# Substitutions in a minibinder against archaemetzincin

The target is archaemetzincin, a zinc metalloprotease family member from TACK group archaea. Its site combines a strand edge with neighbouring helices and loops.

Target sequence: MSLQDKIKILLQPLGLVENDLTYYVSSRLNEAFKYLEFVISHKHLELPTHALNESRRQYNSSVVLDELLRLYNKGLFGYYQKVVGLADVDAYVLGLNFVFGEAILGGPVAVVYLARLRSEFYGEMRNREILVERTCKEVVHELGHTFGLRHCPNPKCVMHFSNTILDVDFKEMLFCLRCQSTLMHSFTSLTI

Starting 64-residue binder: MVTLDDFTPEELADLRAMVKEGMTVRREGGEEFIVFVDGYKDDEALNRLSSAELERFRDYIRRR

The two are predicted to dock like this:
């Protein structure tokens, strides 16, 4: 990978997502990951209406991710190799009560859901800094899967499995040395 | 109909490990691929898999 040709990652709002949140998330990610470039999409994309389960008040993430993949395969996102959807909603997949996100292993798309990253979801005061921090961690986590990374046993690594928000808060936003090495090797396969 | 009985002991161990890690198998355009589902996991996730999901896991495991 040449130093002049960073891998570009598109952050794609799905539905209504606050502009200052996307700004602070992208700024923090670009500062932390100099070998990547995070770009906020200006496209207005809606969540698929048929993904909403009204009785659960949650979106079916399988439907959301499939739609994002479909749009990717149609060329909607141009030259971006990775697209991470950001959706300020609560989500589930069949068989689970909720998800923080989903990602295609070694694939082009992932999605992160913000509702359970908000402090007010847990009865605490609204806190933008905490939301930005948690969102960054989840974006990096799901992006790691798109580069072929699996879950890491190191509880401080961003690739560590997070079962609850406490697990998210405990880990760092950065990859541990082992995961970082694996990530850098994945960049060699992307140069073709 | 694909059930857990259609898996060899080695295949069943692979299936359990994949489900525990939060992996699912999706099929798009005749290709099978892995999706990570990052959320709350409990011990009953394996028992909730449909026949179609088991078929996709089996085909993925056997194709490797």
């Amino acid at each position: 990978m040449s130093l002049q040709d960073k891998i570009k990652i598109l952050l794609q709002p799905l539905g209504l997502v606050e502009n200052d949140l996307t700004y602070y998330v992208s700024s923090r990610l670009n500062e932390a990951f100099k070998y990547l470039e995070f770009v906020i999409s200006h496209k207005h994309l809606e969540l698929p209406t048929h993904a909403l389960n009204e009785s659960r008040r949650q979106y079916n993430s399988s439907v959301v991710l499939d739609e994002l993949l479909r749009l990717y395969n149609k060329g909607l996102f141009g030259y971006y190799q990775k697209v991470v959807g950001l959706a300020d909603v609560d989500a589930y997949v069949l068989g689970l009560n909720f998800v923080f996100g989903e990602a295609i292993l070694g694939g082009p798309v992932a999605v992160v859901y913000l509702a359970r990253l908000r402090s007010e979801f847990y009865g605490e005061m609204r806190n933008r800094e905490i939301l930005v921090e948690r969102t960054c961690k989840e974006v990096v986590h799901e992006l790691g899967h798109t580069f072929g990374l699996r879950h890491c046993p190191n509880p401080k690594c961003v690739m560590h499995f997070s079962n609850t928000i406490l697990d998210v808060d405990f880990k760092e936003m950065l990859f541990c040395l082992r995961c970082q090495s694996t990530l850098m090797h994945s960049f060699t396969s992307l140069t073709i | 109909m694909v059930t857990l009985d259609d898996f060899t002991p080695e295949e069943l161990a692979d299936l359990r490990a994949m489900v525990k890690e939060g992996m699912t198998v999706r099929r798009e355009g005749g290709e099978e691929f892995i999706v990570f589902v990052d959320g709350y996991k409990d011990d009953e996730a394996l028992n909730r898999l449909s026949s179609a999901e088991l078929e996709r896991f089996r085909d993925y495991i056997r194709r490797r």

The binder's second strand pairs with the target between Phe100 and Leu105, passing the target's His141, Glu142, His145 and His151. All structures and outcomes here are computed, not measured. Each step modifies the current lead and is compared with it. Substituted residues are always the binder's, and their contact partners the target's.

## The paired strand and its flanks

Step 1 changes phenylalanine 36 to tyrosine, glycine 39 to arginine and lysine 41 to isoleucine. Phe36 lies against Leu105, His145, Arg150 and His151, Gly39 grazes the loops around Phe98 and Ser162, and Lys41 contacts Phe161 and Asn163. The variant is predicted to bind far more weakly. No reliable pose emerges; crowding at 39 is one possible cause.

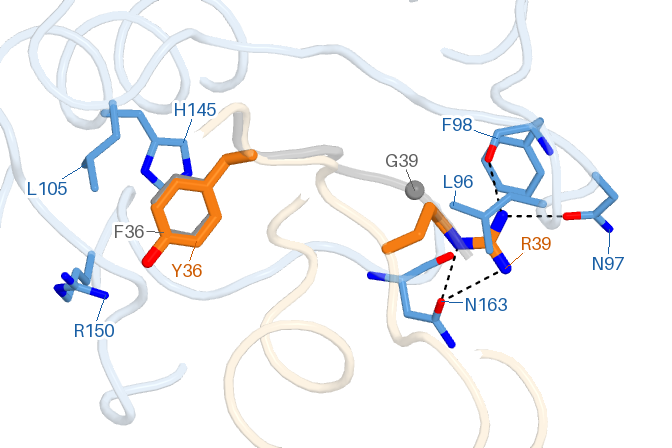
Phenylalanine 36 to tyrosine and glycine 39 to arginine near the target's Arg150 and Phe98, with old side chains gray, new ones orange and target residues blue. These views use one predicted model apiece and draw its polar contacts as dashes; the description keeps to bonds found in a majority of the models.

Step 2 takes glutamate 21 to histidine, valine 35 to asparagine and phenylalanine 36 to glutamine. Glu21, in the first helix, forms a salt bridge with Arg150, while Val35 rests on Leu65, Glu102 and Ile104. This combination underperforms badly in silico, and its placement is uncertain. Making two hydrophobic strand residues polar plausibly undermines their packing.

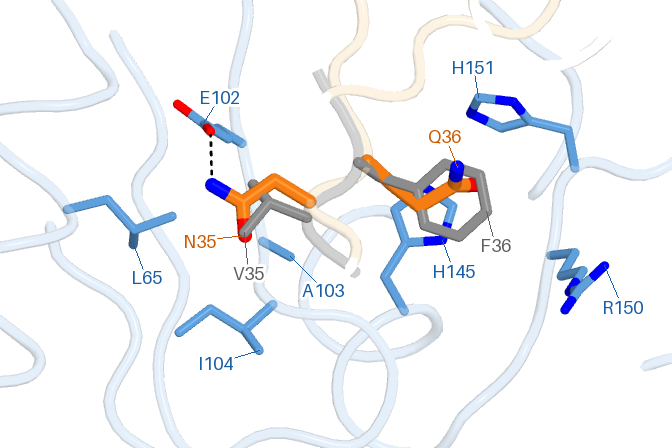
Phenylalanine 36 to glutamine and valine 35 to asparagine, with the target's His145 and Ile104.

Step 3 substitutes glutamate 21 to aspartate, glutamate 28 to histidine and tyrosine 40 to glutamate. Glu21 contacts Arg150 and His151, Glu28 has no stable partner, and Tyr40, just past the strand, touches Phe98 and Asn163. Predicted binding is tighter, and this becomes the current lead. Asp21 gives up the salt bridge but keeps His151, His28 reaches Asp66, Leu69 and Arg70, and Glu40 hydrogen-bonds to Asn97. The new contacts may outweigh the losses, though no substitution is isolated.

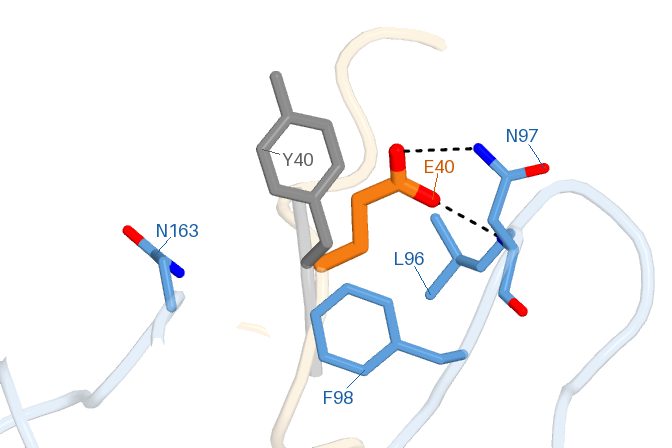
Tyrosine 40 to glutamate, beside the target's Leu96, Asn97 and Phe98.

## The histidine cluster and adjoining loops

Step 4 changes only aspartate 38 to histidine. Asp38 hydrogen-bonds to His141, His145 and His151, but sits close to the like-charged Glu142. The variant is predicted to bind much worse. His38 keeps the backbone pairing and turns toward Glu138, Phe161 and Ser162, while the binder's Val35 loses packing. In this background, the new contacts apparently fail to repay the lost histidine bonds.

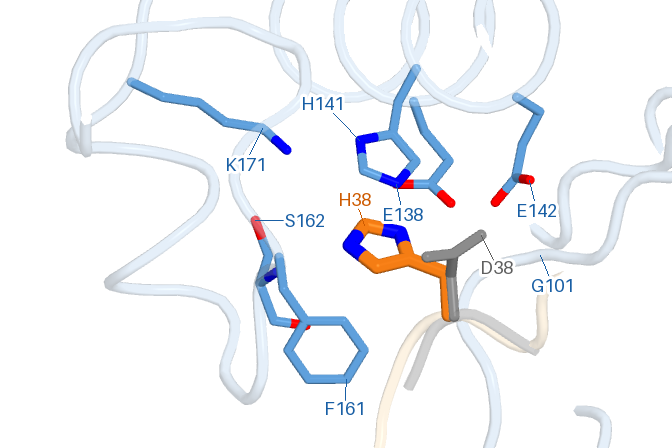
Aspartate 38 to histidine, among the target's Glu138, His141 and Glu142.

Step 5 combines arginine 27 to glutamate, glutamate 40 to serine and arginine 48 to tyrosine. Arg27 only brushes Asp66, Glu40 engages Leu96 through Phe98, and Arg48 has no lasting contact. In silico, it falls far short of the current lead. Tyr48 finds Leu94 and Gly95, but Ser40 retains only Phe98, so the lost Asn97 bonds may contribute.

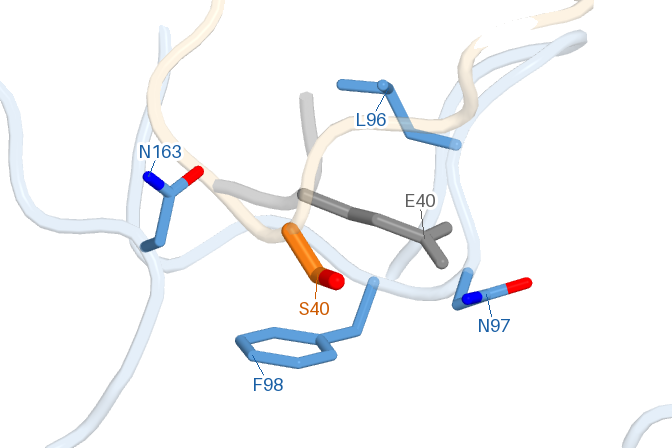
Glutamate 40 to serine, next to the target's Asn97 and Phe98.

Step 6 brings methionine 18 to tryptophan, glycine 39 to phenylalanine and glutamate 40 to threonine. Met18 leans on Arg150, Gly39 skims the Phe98 and Ser162 loops, and Glu40 bonds to Asn97. Much weaker binding is predicted, with no dependable complex. A ring at 39 may not fit, although the other substitutions could also be responsible.

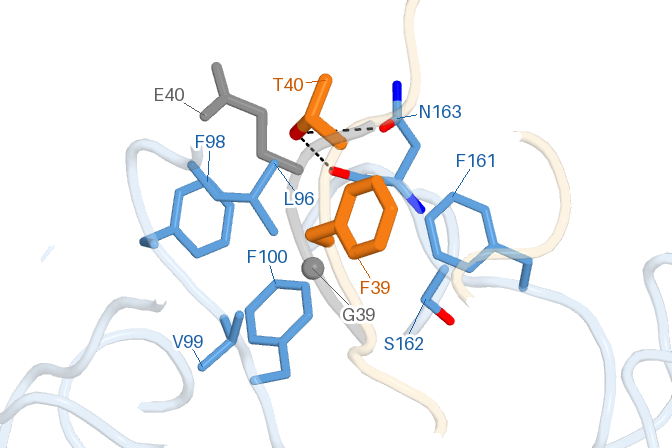
Glutamate 40 to threonine and glycine 39 to phenylalanine, near the target's Phe98 and Ser162.

## The target helix around Leu69

Step 7 changes histidine 28 to isoleucine, in the first strand. His28 hydrogen-bonds to Asp66 and touches Leu69 and Arg70. The variant outperforms the current lead in silico and replaces it. Ile28 packs against Asp66 and Leu69 without the hydrogen bond, suggesting that nonpolar coverage matters more here. Isoleucine's preference for strands may also help.

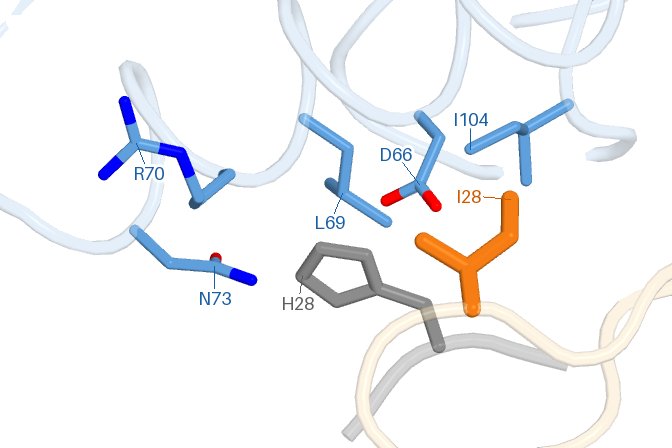
Histidine 28 to isoleucine, facing the target's Asp66 and Leu69.

## Along the strand edge

Step 8 joins valine 37 to alanine, aspartate 38 to histidine and leucine 49 to methionine. Val37 touches Val93 and Glu102, Asp38 bonds to the three histidines, and Leu49, in a loop, has no steady partner. The design is predicted to bind more tightly, and all three substitutions carry forward. His38 again bonds to Glu138 and Ser162, Met49 reaches Leu94, and the binder's Gly39 gains a backbone bond with Ser162. Since His38 alone did poorly in step 4, context evidently matters. The smaller Ala37 may let the strand settle, but Met49 or the earlier Ile28 could contribute.

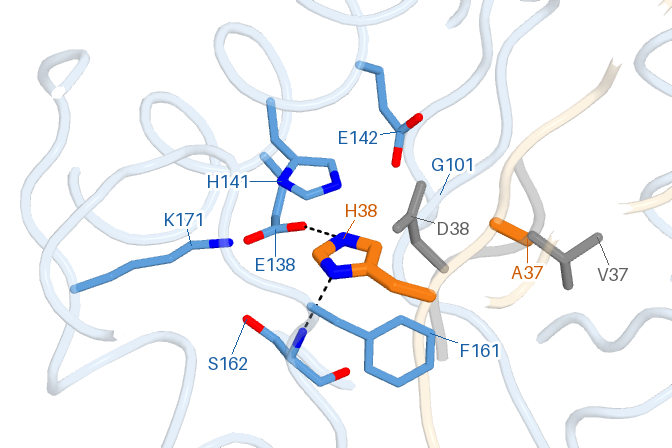
Aspartate 38 to histidine and valine 37 to alanine, with the target's Glu138, His141 and Ser162.

Step 9 tries phenylalanine 36 to tyrosine, alanine 37 to methionine and aspartate 42 to glutamate. Phe36 occupies its patch between Leu105 and His151, Ala37 touches Glu102, and Asp42 lies on Gly95 and Leu96. Predicted binding is worse. Tyr36 adds a hydrogen bond to Arg150, Met37 reaches Val93 and Leu96, and Glu42 touches Asn97. However, the binder's Arg26 loses its Asp66 salt bridge and its Lys41 leaves Leu96 and Asn97, perhaps because added bulk shifts the strand.

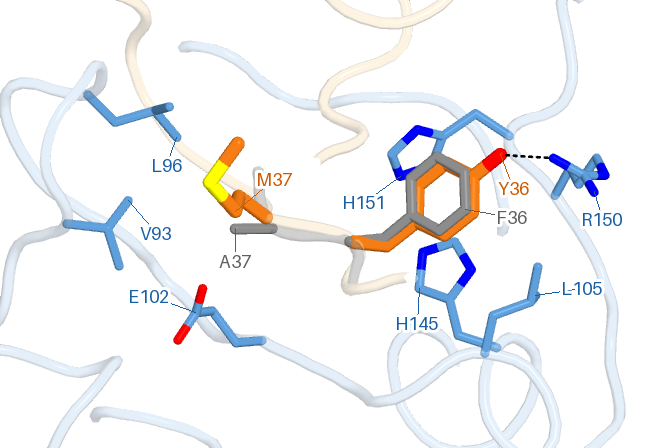
Phenylalanine 36 to tyrosine and alanine 37 to methionine, near the target's Arg150 and Leu96.

Step 10 makes phenylalanine 33 to tyrosine, valine 35 to isoleucine and glutamate 53 to isoleucine. Phe33 covers Leu69 and Ile104, Val35 touches Glu102, and Glu53, in the second helix, meets Leu94. The variant is predicted to bind about equally well, so the current lead stays. Tyr33 and Ile53 keep the same partners, and Ile35 adds Leu65 and Ile104. Largely preserved packing probably explains the tie.

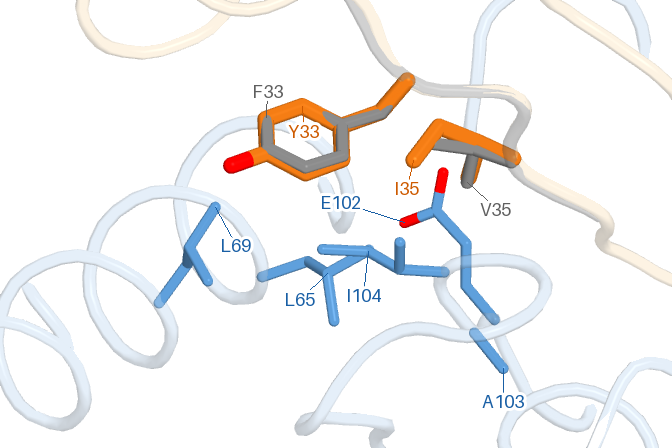
Valine 35 to isoleucine and phenylalanine 33 to tyrosine, against the target's Leu65, Leu69 and Ile104.

## The loops around Asn97 and Ser162

Step 11 returns glutamate 40 to tyrosine. Glu40 makes backbone bonds with Asn97, Phe98 and Asn163, plus a side-chain bond to Asn97. The substitution underperforms heavily in silico. Tyr40 still packs on Asn97 and Phe98 but loses the side-chain bond and Asn163, while the binder's Gly39 lets go of Ser162. Glutamate seems to support a network spanning both loops.

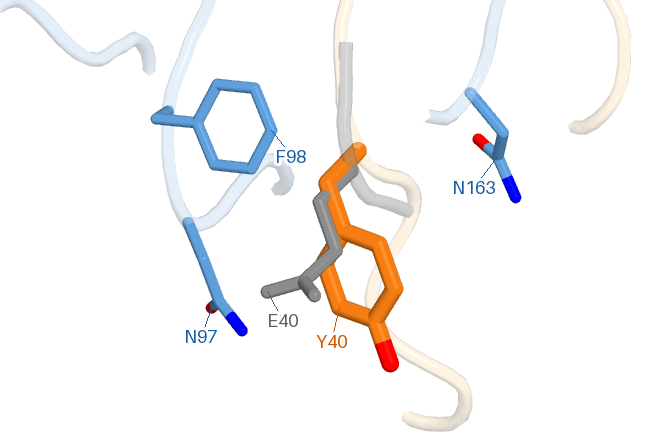
Glutamate 40 to tyrosine, with the target's Asn97, Phe98 and Asn163.

Step 12 changes threonine 24 to valine, glycine 39 to histidine and lysine 41 to methionine. Thr24 has no regular contact, Gly39 bonds to Ser162, and Lys41 spans Leu96, Asn97, Phe161 and Asn163. The variant is predicted to bind far worse and cannot be placed with confidence. Every replacement of Gly39 has ended this way, suggesting little room, although none was tested alone.

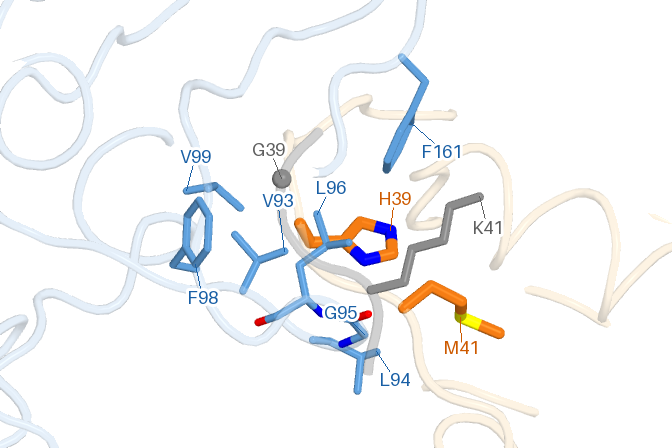
Glycine 39 to histidine and lysine 41 to methionine, overlaid on the earlier design's pose near the target's Phe98 and Phe161.

Step 13 takes isoleucine 34 to histidine, glutamate 40 to glutamine and glutamate 53 to phenylalanine. Ile34 pairs with and packs against Leu105, Glu40 links both loops, and Glu53 touches Leu94. Predicted binding is much weaker, again without a trustworthy pose. Losing a branched, hydrophobic strand residue may matter, but no contacts are available to show the cause.

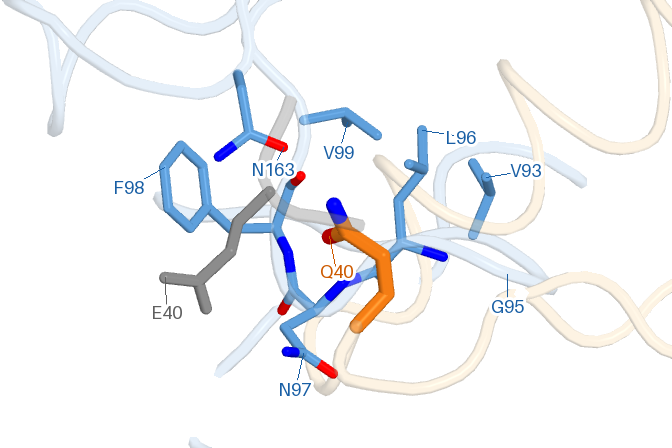
Glutamate 40 to glutamine, overlaid on the earlier design's pose beside the target's Asn97 and Asn163.

## The strand beside Glu102

Step 14 restores three starting residues: alanine 37 to valine, histidine 38 to aspartate and glutamate 40 to tyrosine. Ala37 touches Glu102, His38 bonds to Glu138 and Ser162, and Glu40 holds Asn97, Phe98 and Asn163. The result greatly underperforms in silico. Val37 adds packing and Asp38 regains the histidines, but Tyr40 loses its backbone bonds. Given step 11, Tyr40 alone could account for the decline.

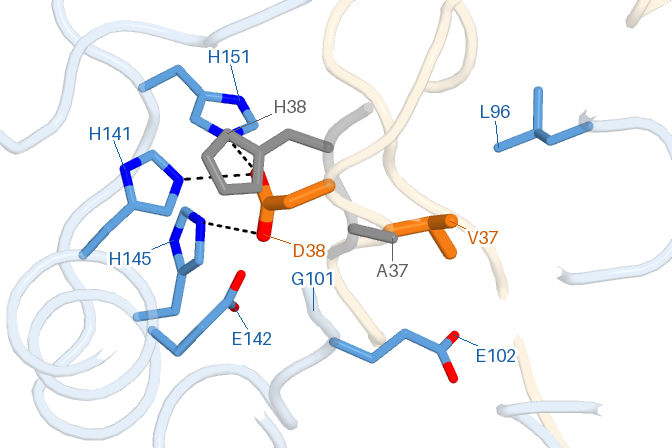
Histidine 38 to aspartate and alanine 37 to valine, with the target's Glu102, His141 and His145.

Step 15 changes alanine 37 to tyrosine, where the methyl group touches only Glu102. Far weaker binding is predicted. Tyr37 reaches Leu96, Val99 and Phe161, but the binder's Glu40 loses its backbone bonds with Asn97 and Asn163. The ring probably displaces the neighbouring loop contacts.

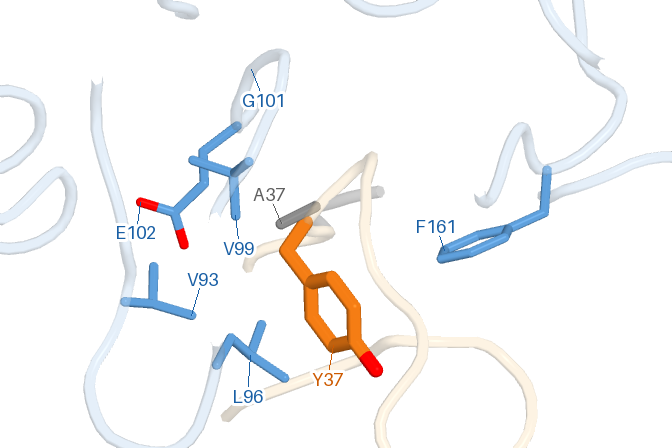
Alanine 37 to tyrosine, among the target's Leu96, Val99 and Phe161.

Step 16 changes the same alanine 37 to aspartate, beside Glu102. The variant is predicted to bind much more weakly. Asp37 makes only glancing contacts, and the binder's Gly39 and Glu40 lose backbone bonds. A carboxylate likely sits poorly between the acidic Glu102 and the nonpolar Val93 and Leu96.

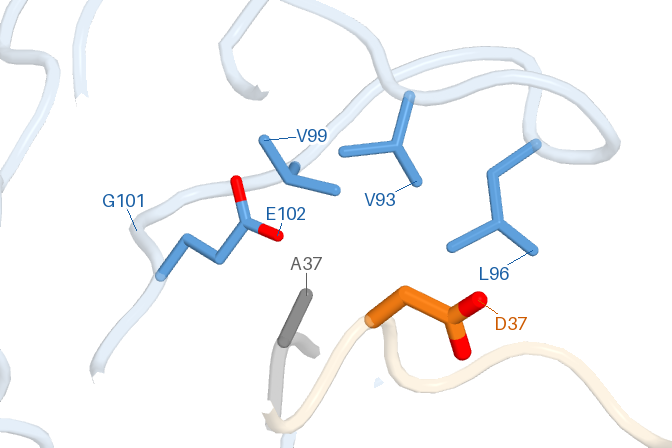
Alanine 37 to aspartate, near the target's Val93, Leu96 and Glu102.

## What the target wants

The best design comes from step 8 and carries Asp21, Ile28, Ala37, His38, Glu40 and Met49. It is predicted to bind far better than the start, with a confidently modelled interface.

Final sequence: MVTLDDFTPEELADLRAMVKDGMTVRRIGGEEFIVFAHGEKDDEALNRMSSAELERFRDYIRRR

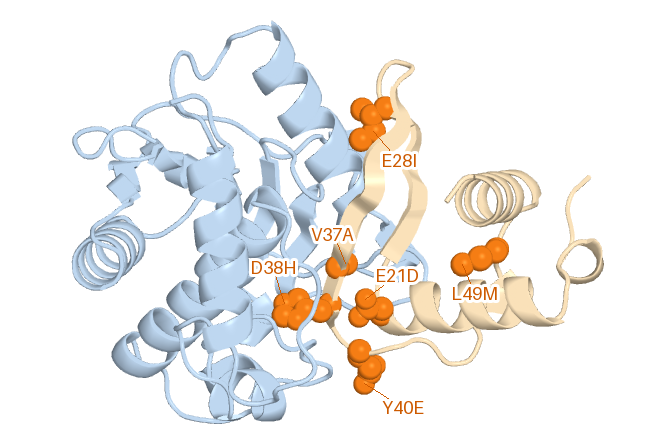
The whole final complex, with the target pale blue, the binder pale orange and side chains that differ from the start as orange spheres.

The predictions favor a binder strand paired with the target from Phe100 to Leu105, with hydrophobic side chains at binder positions 33 to 36. Isoleucine at 28 covers the target's Leu69, and the binder's Arg26 forms salt bridges with Asp66 and Glu102. Further along, they favor a small alanine at 37, glycine at 39 and glutamate at 40, which accompany backbone bonds to the target's Asn97 and Ser162 loops. Histidine at 38 is favored only in combination, as seen with Ala37 and Met49.

They disfavor bulk or negative charge at 37, tyrosine at 40 and, less certainly, large side chains at 39 or polar ones at 34 to 36. Extra side-chain packing appears to be a poor trade whenever it costs those backbone bonds.